The target was a putative bacterial RNA-binding protein, possibly a single domain of it. Its site was a glutamate-rich helix, flanked by a loop near the amino terminus, and the binder was a 120-residue nanobody.

Target sequence: MTQRKPLSPTQRKHLKGLAHALKPMVMVGKEGVTESVVTAADEVLATQELIKVRFQEFKEQRNELSEELAERANAHLVGIIGHMATLYRPHANPDKRKIRLPKA

Starting nanobody: QVKLQQSGGGLVQPGGSLRLSCAASESIVRFLRIGWYRQAPGNQRELVATIYRFGTTNYADSVKGRFTISRDNAKNTVYLQMNNLEPGDTAVYYCNLRPFNSGGSYDDYWGQGTQVTVSS

A model of the two together, with the target as the first chain:
Amino acid sequence: MTQRKPLSPTQRKHLKGLAHALKPMVMVGKEGVTESVVTAADEVLATQELIKVRFQEFKEQRNELSEELAERANAHLVGIIGHMATLYRPHANPDKRKIRLPKA
Amino acid sequence: QVKLQQSGGGLVQPGGSLRLSCAASESIVRFLRIGWYRQAPGNQRELVATIYRFGTTNYADSVKGRFTISRDNAKNTVYLQMNNLEPGDTAVYYCNLRPFNSGGSYDDYWGQGTQVTVSS
Repeated sequence: MTQRKPLSPTQRKHLKGLAHALKPMVMVGKEGVTESVVTAADEVLATQELIKVRFQEFKEQRNELSEELAERANAHLVGIIGHMATLYRPHANPDKRKIRLPKA
Repeated sequence: QVKLQQSGGGLVQPGGSLRLSCAASESIVRFLRIGWYRQAPGNQRELVATIYRFGTTNYADSVKGRFTISRDNAKNTVYLQMNNLEPGDTAVYYCNLRPFNSGGSYDDYWGQGTQVTVSS
């Protein structure tokens, strides 16, 4: 199991800025955070590192479901705006990372 | 601060069963993930079983079909039913509660550990 260091406030702000223009690549429907949703998130995170996830339901549970999805996809939950959650998982090989985080 | 009190370990023969319990000092329904880990001498602590807030369970491949995680929300207690135990299940077992990280970073809560020994 790969350990994840928490994102610093500076790093989180940087990722939020990068995420502003992104369109959602993963959808969470009425069935919630299913295995297929987790698999889809994992696949997209492996190539994009920073993604948006759109919740079509779950207004009150969205924060908690976003944290569950992030945990199961081994990703950071960067933030939630409206019905969108932003997830981040850097490439395991530092040389292949597309996003450079500022220092903590 | 959530306190976790474990019970139910011990010595058992191969093929036997044990039930581990972990009682929390407050409600467990609001945690992201509730689970059991184990650590044998010389090994890293490994995941055994988890249950998420909304019901999803996960098991390590080595325990699937033999172990069952469950919870009693009224008693704030999580259980691990361990059947058909093998010597390879010998370890210290820890219960774990992971809170939701609602805009902050929160540490997990860990039980004190309980020894399970499977020996002929």

Every structure and binding change described here was predicted by computation, and none was measured. Numbering runs sequentially along each chain, without an antibody scheme, and all substitutions were in the binder.

In the starting model, all three binding loops met the helix between target Q61 and R72. CDR1 supplied L32 and R33, CDR2 supplied Y52, R53 and F54, and CDR3 supplied R98, F100, N101 and S102. R33 and R98 formed salt bridges with target E71, and R53 formed one with target E64.

Round 1 tried L32F+N101M. L32 had rested against target E67, E68 and E71, while N101 had made a backbone hydrogen bond to E67. Following these substitutions, the complex showed severely impaired predicted binding, and the starting design remained the incumbent. The variant could not be placed reliably on the target. Phenylalanine may have been too bulky for the space leucine occupied, but neither change was tested alone.

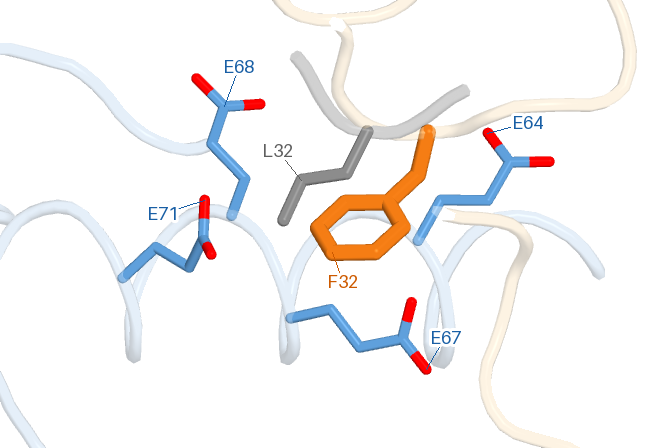
L32F is shown near target E64, E67, E68 and E71, with the old side chain gray, the new one orange and target residues blue. Dashes in these pictures mark polar contacts in a single prediction; the description keeps to bonds found in a majority of the models.

Round 2 made S105N in CDR3, where the serine had only grazed target P6. With this substitution, predicted binding stayed put, and the change was not kept. Asparagine brushed P6 just as lightly, suggesting that one small polar residue served as well as another at this edge.

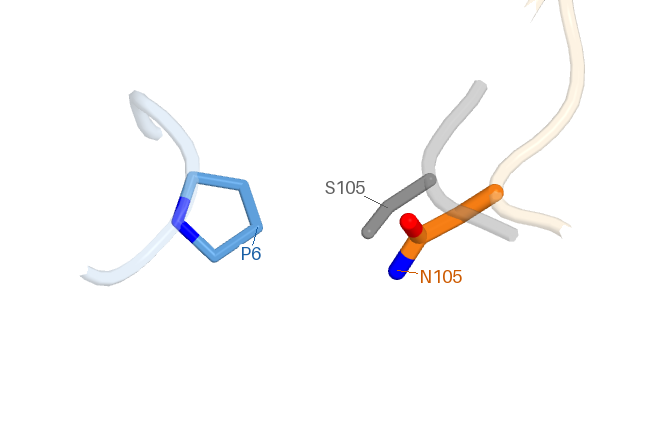
S105N is shown beside target P6.

Round 3 tested Y52S, replacing a ring that had lain across target E68, E71 and R72. The substitution was classed as strongly affinity-reducing in the prediction and was dropped. No dependable bound arrangement emerged. Glutamate and arginine have hydrocarbon stems that an aromatic ring can cover, and serine was probably too short to do so.

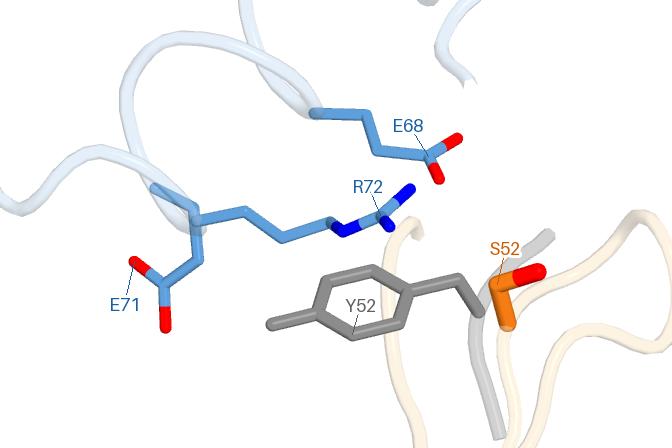
Y52S is laid onto the earlier design's pose, with target E68, E71 and R72.

Round 4 introduced S102G at a residue that had formed a backbone hydrogen bond with target E67. The predicted interaction was essentially unaffected, so serine stayed. Glycine preserved the bond, as a main-chain contact would allow. Neighboring binder G103 gained a backbone hydrogen bond to target R12, without evident benefit.

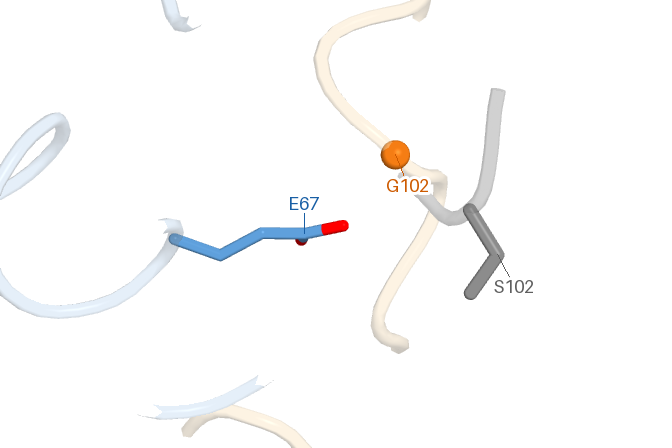
S102G is shown with target E67.

Round 5 tried R98H. The arginine had both leaned on target E71 and paired with its charge. R98H was about neutral for predicted binding and was not adopted. Histidine lost the salt bridge and made only glancing contact with target Q3 and E71. That bridge seemed dispensable, perhaps because binder R33 also supplied a positive partner for E71.

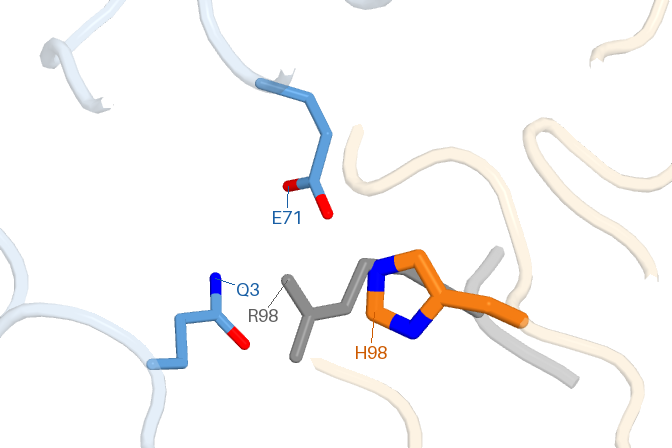
R98H is shown with target Q3 and E71.

Round 6 combined Y52K+F54A. Y52 had covered target E68, E71 and R72, and F54 had covered Q61, E64 and L65. Modelled with the target, the variant was seemingly a far weaker binder and was discarded. It had no trustworthy pose from which to read contacts. A lysine near glutamates apparently could not make up for removing both rings, although the cost of F54A itself remained unknown.

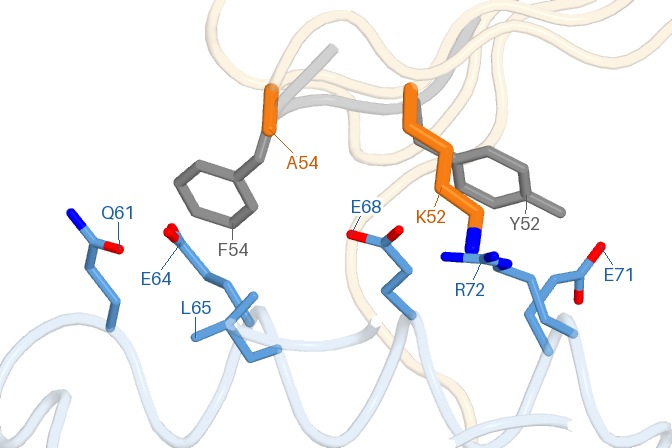
Y52K+F54A is laid onto the earlier design's pose, with target Q61, E64, L65, E68, E71 and R72.

Round 7 made S102R, returning to the serine with a backbone bond to target E67. Following S102R, the complex showed roughly unchanged predicted binding, and the incumbent stood. Arginine only skimmed E67, with neither that bond nor a salt bridge. Together with the glycine result, this suggested a tolerant position where positive charge earned little.

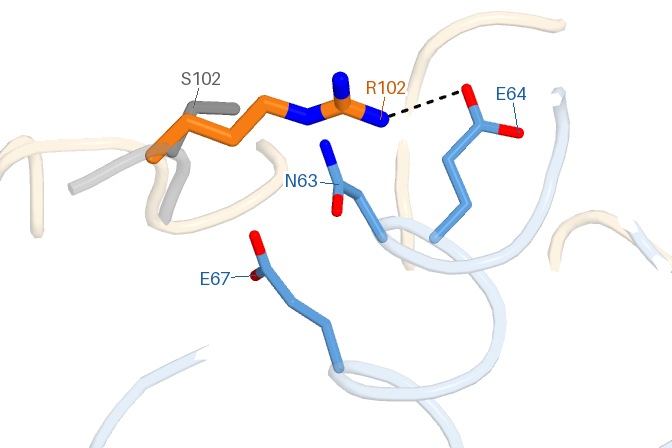
S102R is shown near target N63, E64 and E67.

Round 8 tested R30Y in CDR1, where the arginine had no consistent contact with the target. With tyrosine there, computed binding held about level, and R30 was retained. The ring reached target E64 only marginally, probably sitting too far out to bury useful surface.

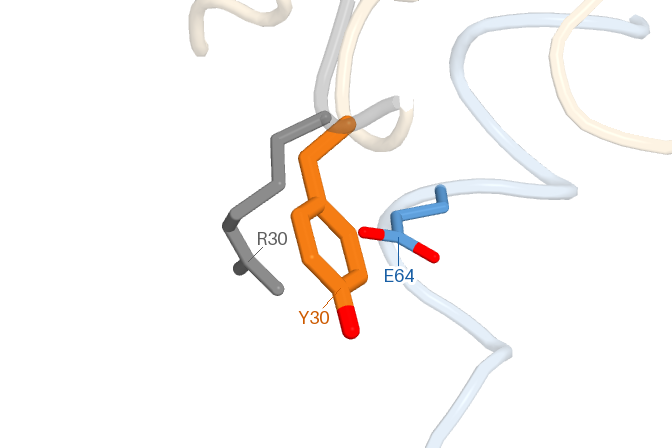
R30Y is shown with target E64.

Round 9 tried F100K at the CDR3 ring that had pressed against target E64 and E67. The prediction classed it as sharply affinity-reducing, and it was rejected. The model found no convincing placement for the variant. Although lysine complemented the glutamates in charge, this spot appeared to need a broad nonpolar face against their stems.

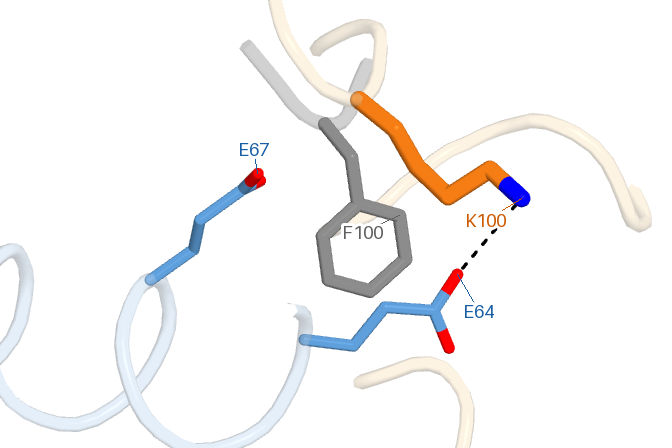
F100K is shown with target E64 and E67.

Round 10 paired F100L+N101R, changing both the ring against target E64 and E67 and the neighbor whose backbone bond went to E67. The predicted interaction suffered, and the pair was set aside. Leucine still met both glutamates, arginine kept the backbone bond, and binder R53 gained packing against E64. These contacts did not explain the decline. Leucine may have covered the helix less well than a flat ring, but the arginine could also have contributed.

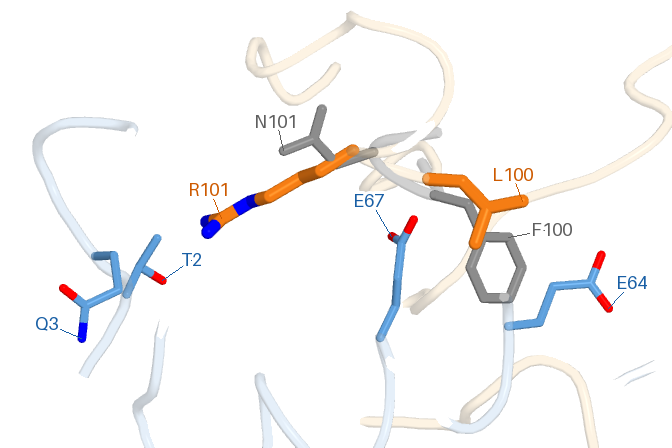
F100L+N101R is shown with target T2, Q3, E64 and E67.

Round 11 made Y52F, removing the hydroxyl from the ring over target E68, E71 and R72. Y52F was neutral for predicted binding, so tyrosine stayed. Phenylalanine lay against the same residues. Set beside Y52S, this implied that the ring mattered much more than the hydroxyl in this design.

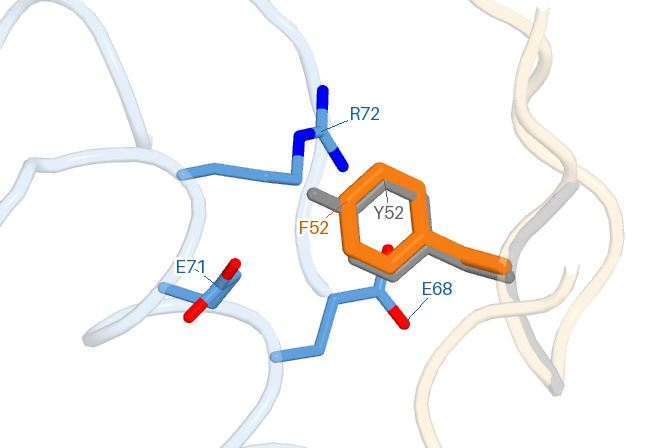
Y52F is shown with target E68, E71 and R72.

Round 12 tested N58M in CDR2, where the asparagine had made faint contact with target E35. Modelled in the complex, the variant was seemingly a stronger binder, and it became the incumbent. Methionine lightly touched target R72 instead, while binder L32 lost its packing against E71. A flexible nonpolar chain may have suited the stem of R72, though so slight a contact explained little.

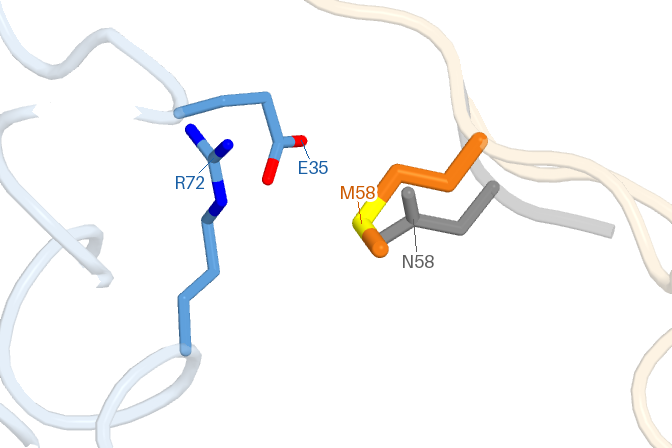
N58M is shown with target E35 and R72.

Round 13 placed F100V on the N58M incumbent, whose phenylalanine still lay against target E64 and E67. Following F100V, the complex showed greatly impaired predicted binding, and F100 was kept. Valine still contacted both glutamates, and binder T56 gained a hydrogen bond to target E68. The contacts alone did not account for the loss; a short, branched side chain probably buried less of the same surface.

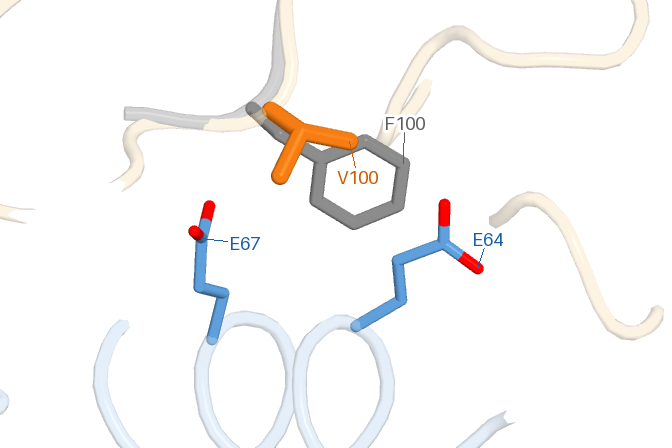
F100V is shown with target E64 and E67.

Round 14 combined I34V+S105N, in CDR1 and CDR3 respectively. Neither old residue had a lasting target contact in the incumbent. With both substitutions, predicted binding went up, and they were carried forward alongside N58M. V34 remained off the interface, N105 grazed target R4, and binder P99 gained a backbone hydrogen bond to R4. A small shift in the loops might have been responsible. S105N had been neutral alone, but on an earlier design, so neither substitution could take the credit.

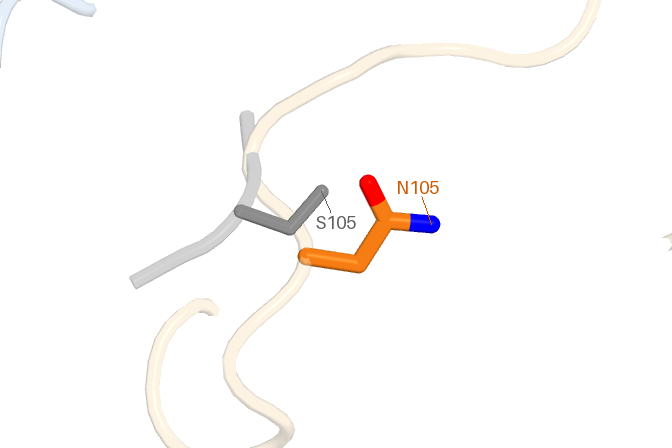
S105N is shown with no target residue close enough to be drawn.

Round 15 applied F100V to this new incumbent, again replacing the ring against target E64 and E67. The modelled interaction suffered, and the substitution was dropped. Valine now packed against E64 only, and the bond from binder T56 to target E68 reappeared. Target R4 lost its bond with P99 and its packing with binder R98, though a close approach of those two positive charges was also relieved. Losses on both backgrounds supported a need for the larger ring.

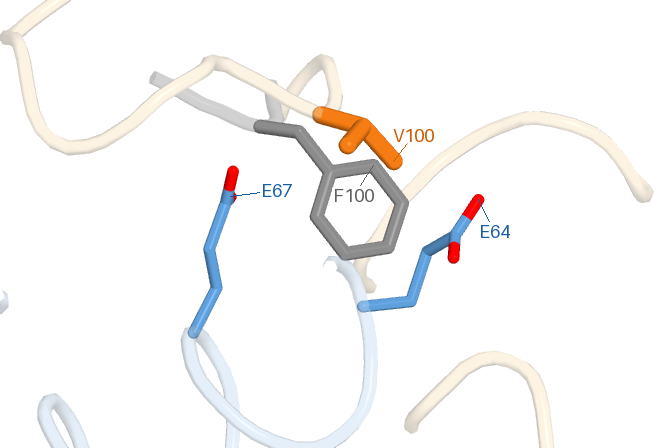
F100V is shown beside target E64 and E67.

Round 16 tried R33K. In the incumbent, R33 had lain against target E71 as well as forming a salt bridge with it. R33K was unfavorable for predicted binding and was not kept. Lysine preserved the bridge but lost the packing, and a hydrogen bond from binder Y52 to E71 also disappeared. Arginine's flat guanidinium group probably helped organize this cluster in a way that charge alone could not.

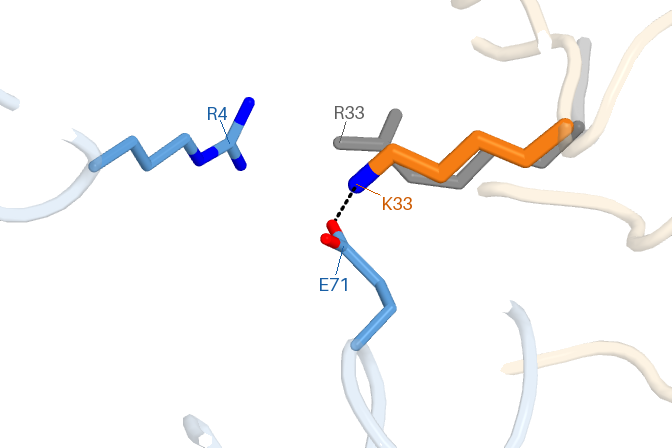
R33K is shown with target R4 and E71.

Round 17 made M58E at the methionine, which by then had settled against target R72. Modelled with the target, the variant seemed a weaker binder, so methionine stayed. Glutamate formed a salt bridge with R72, but binder L32 lost its packing on target E67, and target E71 lost both the R33 packing and the Y52 hydrogen bond. The new ion pair apparently did not repay those losses, and added negative charge may have been unwelcome beside an acidic helix.

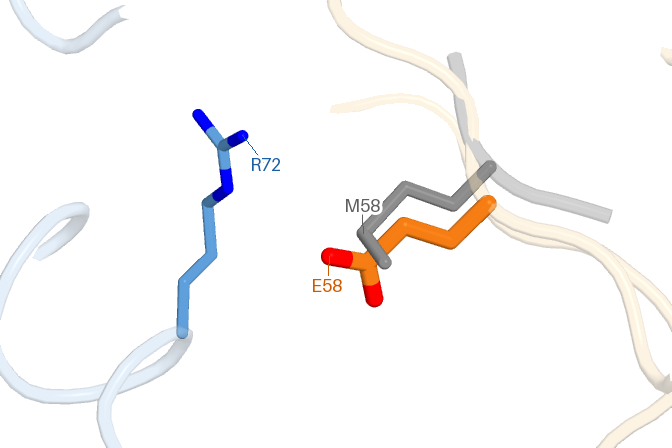
M58E is shown with target R72.

Round 18 tested N101L. The asparagine had made a hydrogen bond to target R4 in addition to its backbone bond to E67. Following N101L, the complex showed improved predicted binding, and the variant became the incumbent. Leucine kept the backbone bond and gave up the one to R4, so the contacts did not explain the gain. It may have been cheaper to shield from water or better suited to the loop. Methionine and arginine had been tried here only alongside other changes, leaving their own effects unknown.

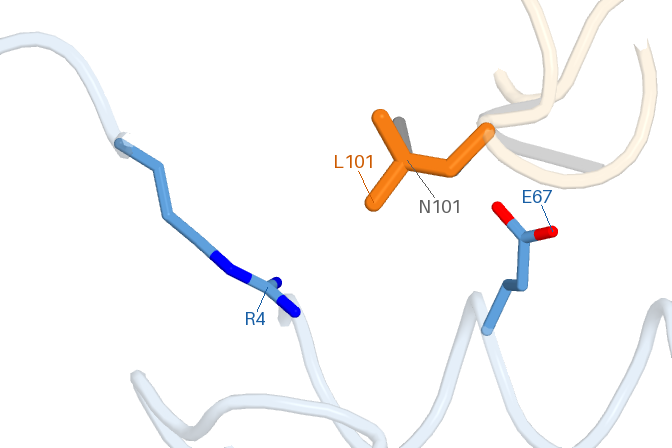
N101L is shown with target R4 and E67.

The best design overall was I34V+N58M+N101L+S105N. It was predicted to bind far better than the starting nanobody, and its interface was modelled with confidence.

Final nanobody: QVKLQQSGGGLVQPGGSLRLSCAASESIVRFLRVGWYRQAPGNQRELVATIYRFGTTMYADSVKGRFTISRDNAKNTVYLQMNNLEPGDTAVYYCNLRPFLSGGNYDDYWGQGTQVTVSS

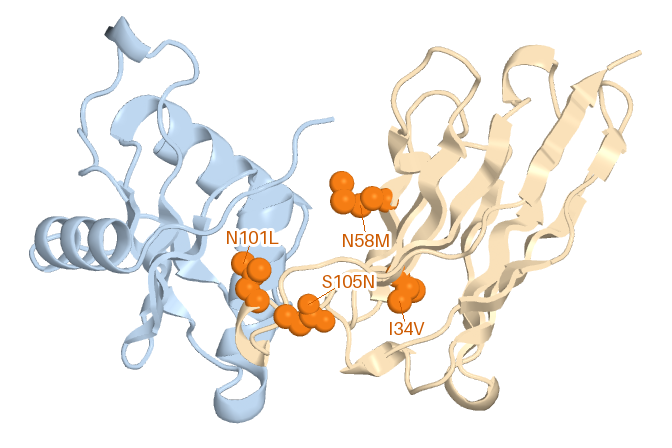
The whole final complex is shown with the target pale blue, the binder pale orange and the side chains that differ from the start as orange spheres.

Overall, the predictions favored a binder that covered the stems of this charged helix with flat or nonpolar side chains. The clearest needs were an aromatic ring at binder position 52, over target E68, E71 and R72, and phenylalanine at 100, over E64 and E67. Arginine was preferred to lysine at 33, facing target E71. Binder L32, F54 and the R53 salt bridge to E64 completed the core, although none was tested alone.

Around that core, the predictions favored methionine at 58 against target R72 and leucine at 101, with backbone bonds from binder positions 101 and 102 to target E67. Binder Y106 rested on target P6 in the final model but was never varied, and V34 and N105 were supported only as a pair. Positions 30, 98 and 102 tolerated the replacements tried. The changes to avoid, on these predictions, were shrinking the rings at 52 and 100, exchanging packing for a seemingly complementary charge at 58 or 100, and, less certainly, adding bulk at 32.